Scientist: The target is a DOD-type homing endonuclease domain-containing protein from the Parcubacteria group, possibly just one domain of it, and the binder is a 93-residue minibinder.

Target sequence: MPFSPRANLKIQIPSWIISNKKYIVRYLRGLYEAEGSYSVHKPTYTYKVRFSNSNISMLENVSKLVTKIGFHPHRSKKMIQLSKKNEVLKFLKLIQFRKY

Starting binder: MKSFVIRFSVEQAEKVMKRILERKSRSRALLSLMAGLSYVEKPDKGFSFTLKEDGIIYVTSVFISDDEVEVRVKSEKADKLEKILRKIKEEVQ

Modelled complex:
Amino acid sequence: MPFSPRANLKIQIPSWIISNKKYIVRYLRGLYEAEGSYSVHKPTYTYKVRFSNSNISMLENVSKLVTKIGFHPHRSKKMIQLSKKNEVLKFLKLIQFRKY
Amino acid sequence: MKSFVIRFSVEQAEKVMKRILERKSRSRALLSLMAGLSYVEKPDKGFSFTLKEDGIIYVTSVFISDDEVEVRVKSEKADKLEKILRKIKEEVQ
Repeated sequence: MPFSPRANLKIQIPSWIISNKKYIVRYLRGLYEAEGSYSVHKPTYTYKVRFSNSNISMLENVSKLVTKIGFHPHRSKKMIQLSKKNEVLKFLKLIQFRKY
Repeated sequence: MKSFVIRFSVEQAEKVMKRILERKSRSRALLSLMAGLSYVEKPDKGFSFTLKEDGIIYVTSVFISDDEVEVRVKSEKADKLEKILRKIKEEVQ
């Protein structure tokens, strides 16, 4: 057993989620609603949607799922980001992020 | 402000996650709680987050121990969420 904080725990996504785009989308919505953010800097037209998590396994899982459904996330140390305007807007619509 | 506590075995937690993902109607609060359940692993760790949906604040805490997951929710709409979760818990037994 690792002695590490939550950041180092191995987290596995059930195969029945991974194999079904509908469940991938709903699962991602849950994660982004809990730990995601969306920002727009209007003067530069900079659009970003981010998922931040200290758990490396979760970041890897989210990155793979976002890629699997057709997007190209940037991965940094504790964050996954979409920053291409077209992708950001499409992704937010797909997962219904903070739908108004 | 209302609150509730609901507990699941680790096995039940995965089944509850599946039922939440299968529902026709899934609020943001229910989906974010489902995301908290996906952290079901040892060792005993706490995980908490705050969600605002339609002006309603939900504070959810998930605590995981050896064989049990405990979810605590504080919200003015906690009663409605509790009814949904307890019904799902009954269904996955």

What is the site like?

Colleague: It is a largely helical surface, with target Trp16, Tyr27, Gly30 and Ala34 lying among charged residues such as Arg26, Glu33 and Glu35. The binder meets it with its first two helices and second strand. All structures and changes in binding here are computed, not measured.

Scientist: Is the binder worse after Glu22Tyr than at the start?

Colleague: Yes, it is predicted to bind far worse. Binder Glu22, in the first helix, only grazes target Tyr23 and Arg26. Losing a negative charge near that arginine may matter, but the mutant has no reliable pose to check.

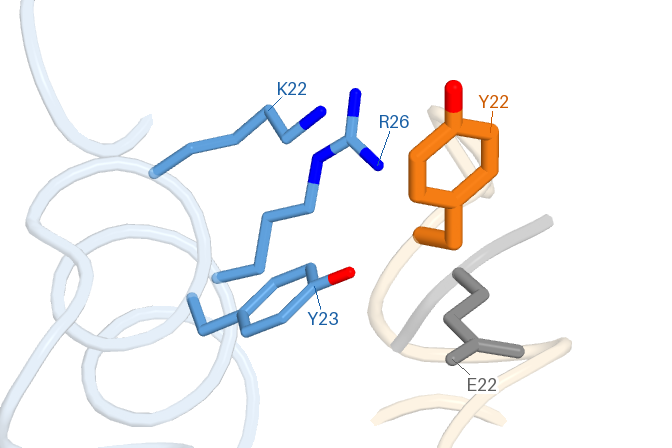
Binder swap Glu22Tyr near target Lys22, Tyr23 and Arg26, with the old side chain gray, the new one orange and target residues blue. Here and below, any dashes link polar atoms that lie close in one sampled model; the text counts only contacts that most of the models share.

Scientist: With Pro43Leu, is binding tightened or loosened?

Colleague: Loosened, by the look of the prediction. This binder loop proline has no lasting target contact, and the mutant's placement is uncertain. Proline restricts the backbone, so it may help shape the loop.

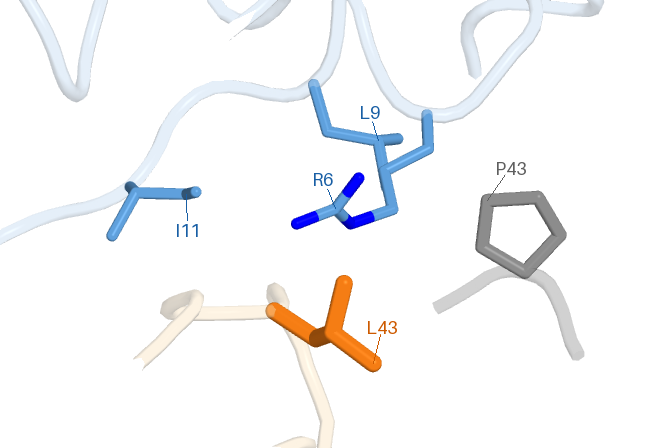
Pro43Leu, overlaid on the earlier pose, near target Arg6, Leu9 and Ile11.

Scientist: Is binding impaired by Lys18Tyr + Leu31Phe?

Colleague: Yes, the prediction is that it's impaired. Binder Lys18, in the first helix, rests on target Trp16, and binder Leu31, in the second, on target Arg29. Rigid rings may fit less well there, but there is no dependable pose, and either swap could be responsible.

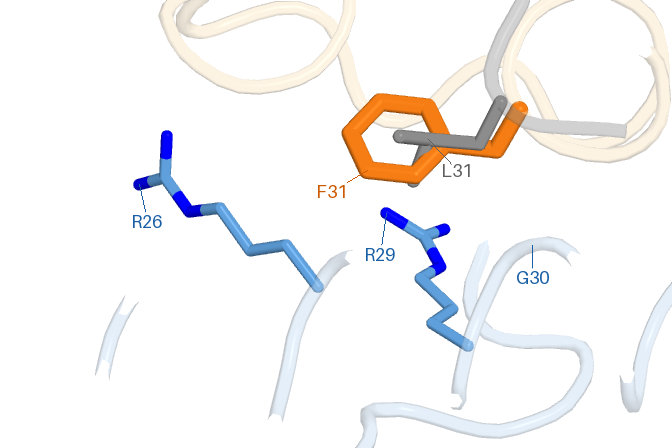
Leu31Phe near target Arg26, Arg29 and Gly30.

Scientist: Suppose Ser32Trp + Pro43Val + Lys45Arg were present. Would this be a poorer binder?

Colleague: Yes, a poorer one is expected. Binder Ser32, in the second helix, just brushes target Gly30, Glu33 and Ala34, while the two loop residues make no stable contact. Tryptophan could crowd the target helix, though the proline is also gone and the pose is unresolved.

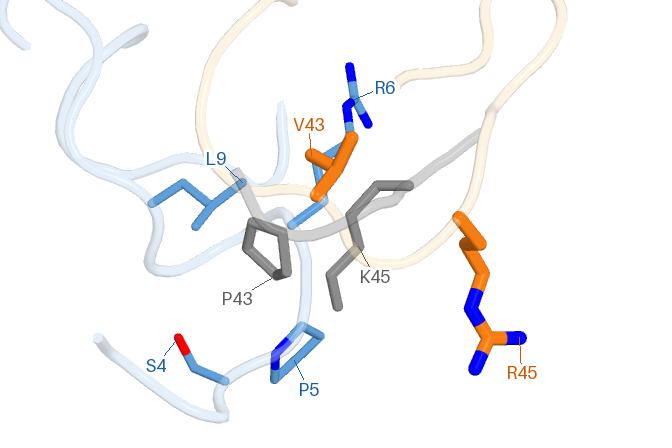
Lys45Arg and Pro43Val, overlaid on the earlier pose, near target Ser4, Pro5, Arg6 and Leu9.

Scientist: Can Glu14Thr + Ser32His be regarded as beneficial?

Colleague: No, the pair is predicted to be detrimental. Binder Glu14, in the first helix, lies against target Pro14 and hydrogen-bonds to Trp16. Threonine may be too short to do that, and histidine may be too bulky at 32. Without a trustworthy pose, both are guesses.

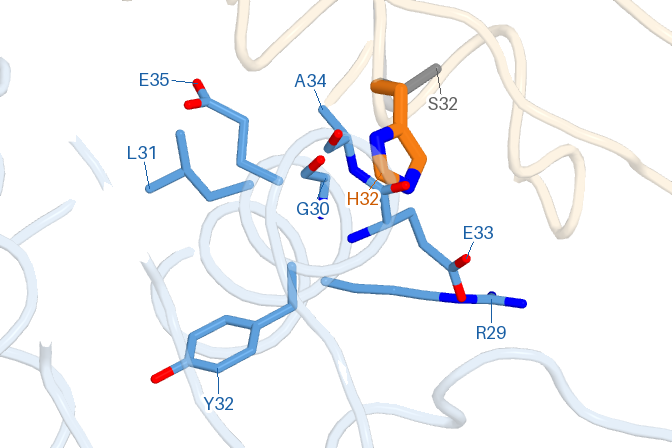
Ser32His, overlaid on the earlier pose, near target Gly30, Glu33 and Ala34.

Scientist: Is the binder worse after Ser32Val + Val40Ala + Glu41Gln?

Colleague: No, it is predicted to bind better, and all three swaps are kept. Binder Val32 packs against target Glu33 and Ala34, which serine hardly reached, so a compact nonpolar group seems to suit the gap. In the following loop, position 40 stays out of contact and 41 loses a faint touch on target Leu9. Binder Glu22 also gains a hydrogen bond to target Tyr23. Valine is a plausible contributor, but its effect isn't isolated.

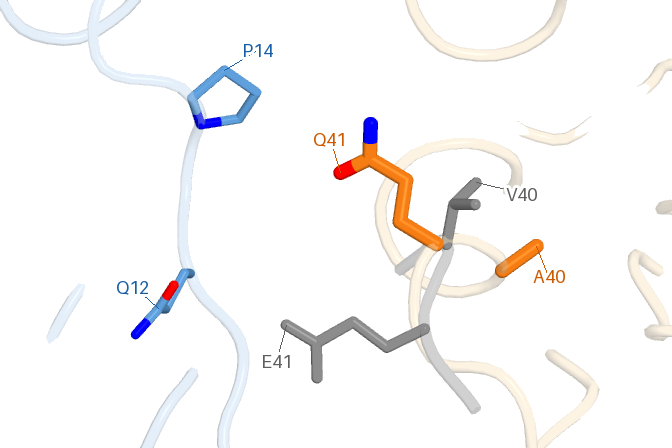
Glu41Gln and Val40Ala near target Gln12 and Pro14, with the old binder overlaid on the new pose.

Scientist: Does Tyr39Arg tighten or loosen binding, compared with the best design so far?

Colleague: It loosens it, going by the prediction. Binder Tyr39, at the end of the second helix, packs on target Ile11 and Met58 and hydrogen-bonds to Asn53. Arginine keeps Met58 and forms a salt bridge with target Glu35, but loses the other two. The charge pair apparently can't replace the ring and its hydroxyl.

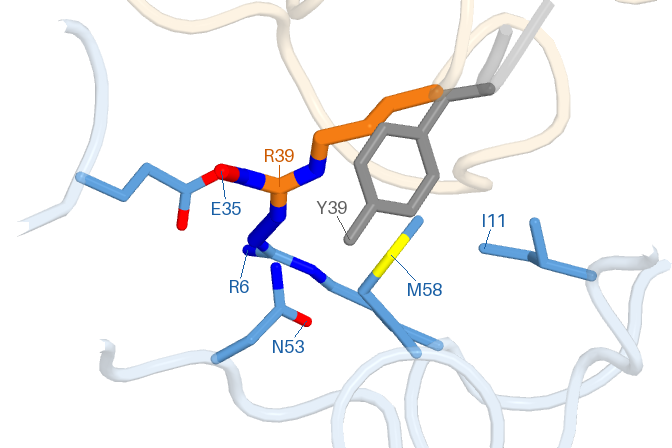
Tyr39Arg near target Ile11, Glu35, Asn53 and Met58.

Scientist: Is binding impaired by Lys42Gln?

Colleague: Yes, the computed binding is weaker. Binder Lys42, in the loop, has no persistent contact, whereas glutamine settles against target Ile11, and binder Tyr39 picks up target Leu31. Those added contacts don't explain the decline.

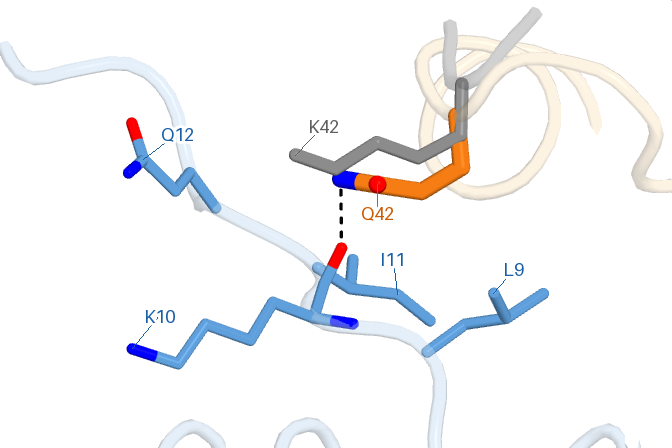
Lys42Gln near target Leu9, Lys10, Ile11 and Gln12.

Scientist: Suppose Lys45Glu + Phe49Ile + Lys77Arg were present. Would the binder be poorer?

Colleague: Yes, far poorer in the prediction, with no clear pose. Neither of the binder's two loop lysines holds the target, but its Phe49, in the second strand, covers target Ala34. Losing that ring is the natural suspect, although the other swaps could contribute.

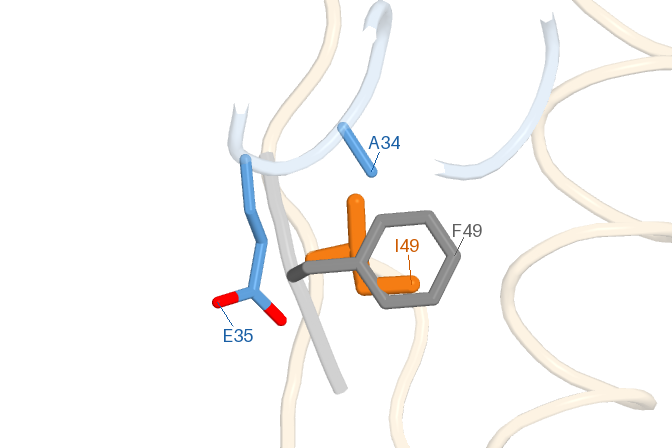
Phe49Ile near target Ala34 and Glu35.

Scientist: Can Ala35Val be regarded as beneficial for engaging the target?

Colleague: Yes, it is predicted to be beneficial, and it is carried forward. In the second helix, binder Ala35 touches only target Leu31, while valine reaches Tyr27 and Gly30 too. Glycine has no side chain, so the extra methyl groups probably fill space left above it. Elsewhere, binder Leu21 gains target Tyr27, binder Phe47 gains target Leu9, and binder Arg23 makes a backbone hydrogen bond to target Arg26. Binder Arg26 moves away from that like-charged residue, though binder Tyr39 loses its bond to target Asn53.

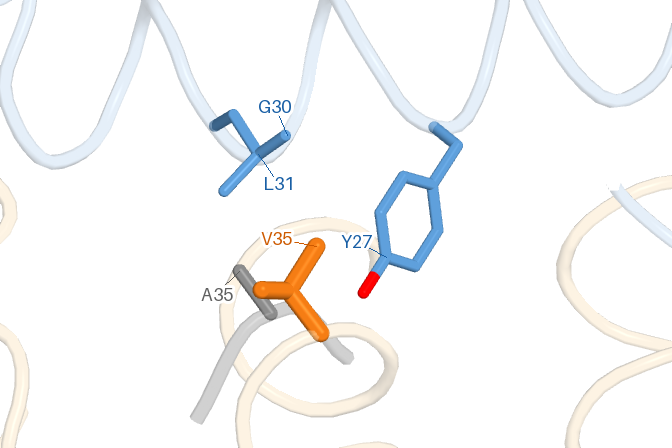
Ala35Val near target Tyr27, Gly30 and Leu31.

Scientist: Is the binder worse after Phe47Gln + Leu51Phe than the best design so far?

Colleague: No, it is predicted to bind about the same, and the pair isn't kept. Both lie in the binder's second strand. Glutamine only skims target Leu9 and Ile11, where Phe47 packed, and Phe51 rests on target Glu33 as leucine did. Either both positions are tolerant or the effects cancel.

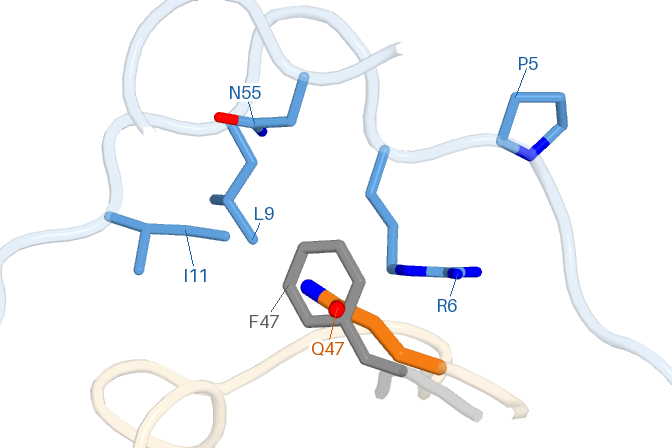
Phe47Gln near target Pro5, Leu9 and Ile11.

Scientist: With Ile20Gln + Leu21Thr + Arg23Asp, is binding tightened or loosened?

Colleague: Greatly loosened, according to the prediction. Binder Leu21, near the end of the first helix, nestles among target Trp16, Ile17, Tyr23, Arg26 and Tyr27. All three original residues also make backbone hydrogen bonds to target Arg26. Small, polar threonine probably can't fill leucine's place, but the mutant can't be placed with confidence and the swaps can't be separated.

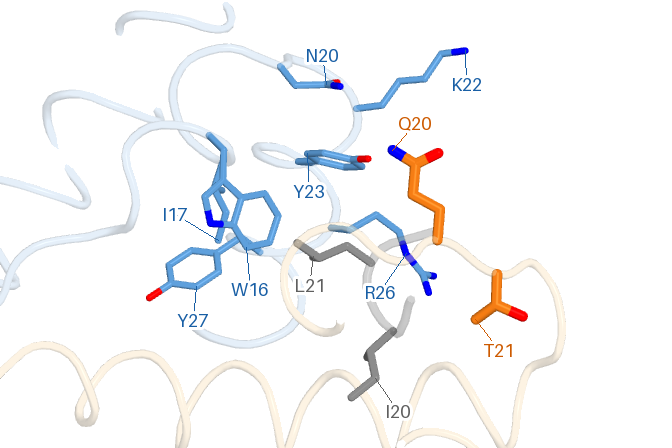
Leu21Thr and Ile20Gln, overlaid on the earlier pose, near target Trp16, Ile17, Tyr23, Arg26 and Tyr27.

Scientist: Is binding impaired by Lys24Glu + Ile64Arg?

Colleague: Not at all; it's predicted to be enhanced, and both swaps stay. Binder position 24, in the loop between the first two helices, goes from no contact to lightly touching target Arg26, where a negative charge may be more welcome. Position 64, in the third strand, stays off the target. Binder Glu22 gains a backbone hydrogen bond to target Arg26, and binder Tyr39 bonds to target Glu35 and Asn53, while binder Leu21 loses target Tyr27. Neither swap can be credited alone.

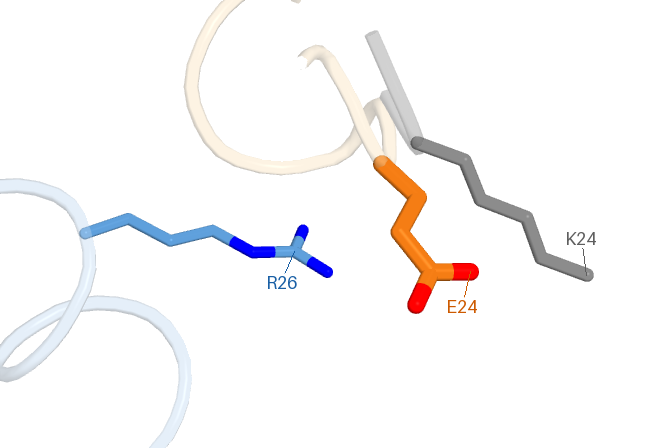
Lys24Glu near target Arg26.

Scientist: Suppose Phe49Thr were present. Would the binder be poorer?

Colleague: Yes, it is expected to be much poorer. Binder Phe49 now spans target Ala34 and Glu35, whereas threonine scarcely reaches Ala34. Binder Gln41 also loses its packing on target Ile11. This single swap suggests that the large nonpolar ring is a key support.

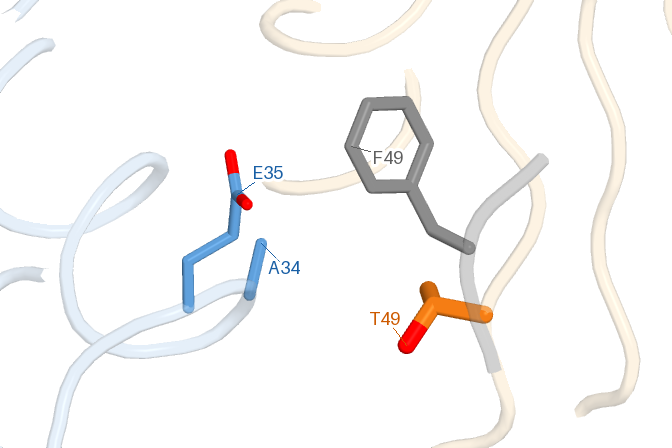
Phe49Thr near target Ala34 and Glu35.

Scientist: Can Glu53Ser + Ile57Glu be regarded as beneficial?

Colleague: No, the predicted effect is detrimental. These positions, in the binder's second and third strands, have no steady target contact before or after. Yet binder Tyr39 loses its bond to target Asn53, and binder Phe49 slips off target Ala34. The effect may be indirect, perhaps through a disturbed sheet.

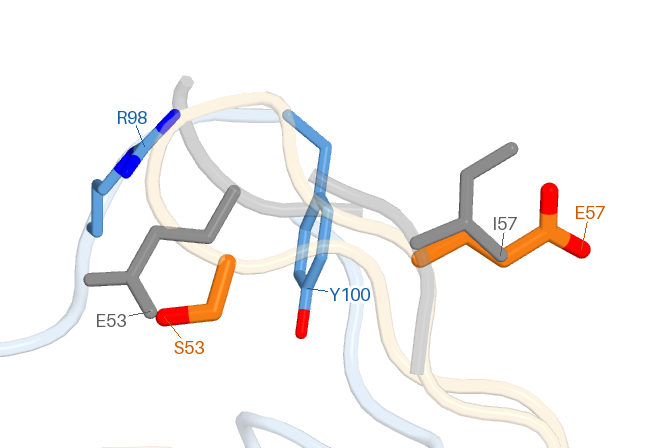
Glu53Ser and Ile57Glu near target Arg98 and Tyr100.

Scientist: Is the binder worse after Tyr39Arg + Glu53Ser + Lys80Glu?

Colleague: Yes, it is predicted to bind worse than the best design so far. Here binder Tyr39 packs on target Pro5, Ile11, Leu31 and Met58 and hydrogen-bonds to Glu35 and Asn53. Arginine trades all that for a salt bridge with Glu35. Binder positions 53 and 80, the latter in the third helix, remain out of contact.

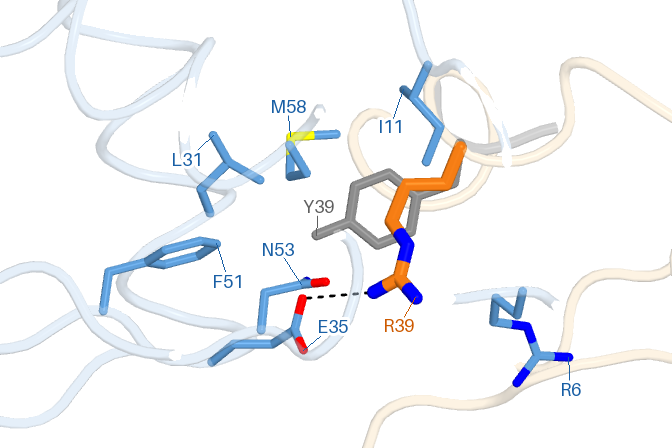
Tyr39Arg near target Ile11, Leu31, Glu35, Asn53 and Met58.

Scientist: With just Tyr39Arg + Glu53Ser, is binding tightened or loosened?

Colleague: Loosened, as modelled, so the decline doesn't require Lys80Glu. Binder Arg39 again offers only the bridge to target Glu35, and binder Ser53 touches nothing steadily. Since Tyr39Arg also fares worse alone, the lost tyrosine is the likeliest cause.

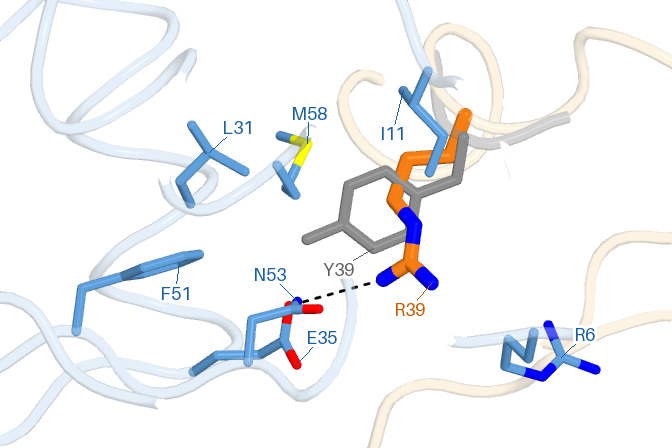
Tyr39Arg beside target Glu35, Phe51, Asn53 and Met58.

Scientist: Is binding impaired by Gln41Asn + Phe49Lys?

Colleague: Yes, severely, in the prediction. Binder Gln41 packs on target Ile11 and Gln12 and hydrogen-bonds to the Gln12 backbone, while the shorter asparagine merely brushes Gln12. Binder Lys49 keeps target Ala34 but loses Glu35, despite the opposite charge. Binder Glu24 gains packing on target Arg26, apparently too little to compensate. Either swap could hurt, though every mutant lacking Phe49 falls sharply.

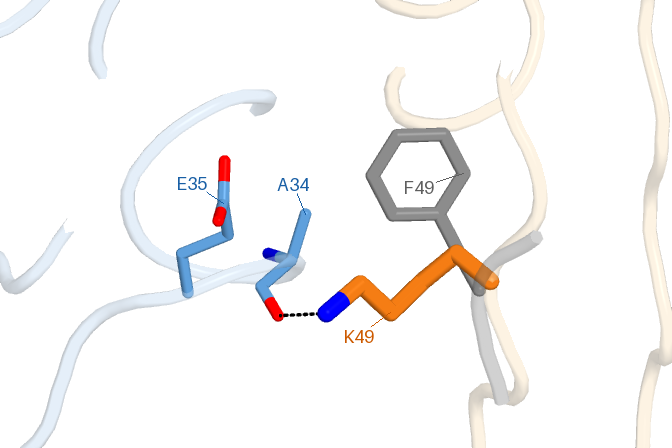
Phe49Lys near target Ala34 and Glu35.

Scientist: Which design is best overall?

Colleague: The one carrying Lys24Glu + Ser32Val + Ala35Val + Val40Ala + Glu41Gln + Ile64Arg. It is predicted to bind far better than the start, with a confidently modelled interface.

Final binder: MKSFVIRFSVEQAEKVMKRILERESRSRALLVLMVGLSYAQKPDKGFSFTLKEDGIIYVTSVFRSDDEVEVRVKSEKADKLEKILRKIKEEVQ

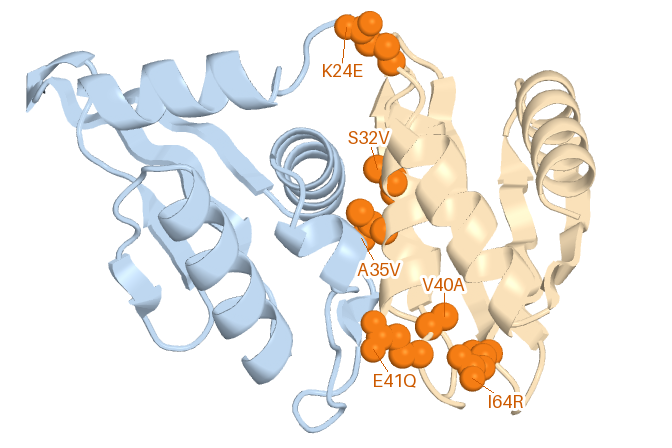
The whole final complex, with the target pale blue, the binder pale orange and the side chains that differ from the start as orange spheres.

Scientist: So what does this target want from a binder?

Colleague: The predictions favor close nonpolar packing edged with hydrogen bonds. Single swaps give the clearest evidence: binder Val35 over target Gly30 and Leu31, binder Tyr39 combining ring packing with bonds to target Glu35 and Asn53, and binder Phe49 across target Ala34 and Glu35.

Combined swaps suggest, less firmly, a compact nonpolar residue at binder position 32, leucine at 21 against target Trp16 and Ile17, and glutamine at 41 to reach target Gln12. Acidic residues at binder positions 22 and 24 seem to suit the area around target Arg26.

The predictions argue against giving up the ring at binder position 39 or 49, even for a charge complementary to target Glu35, and probably against bulky rings at 32. Binder Pro43 and Lys42 are also best left alone, since replacing either weakens computed binding even when it has no steady hold on the target.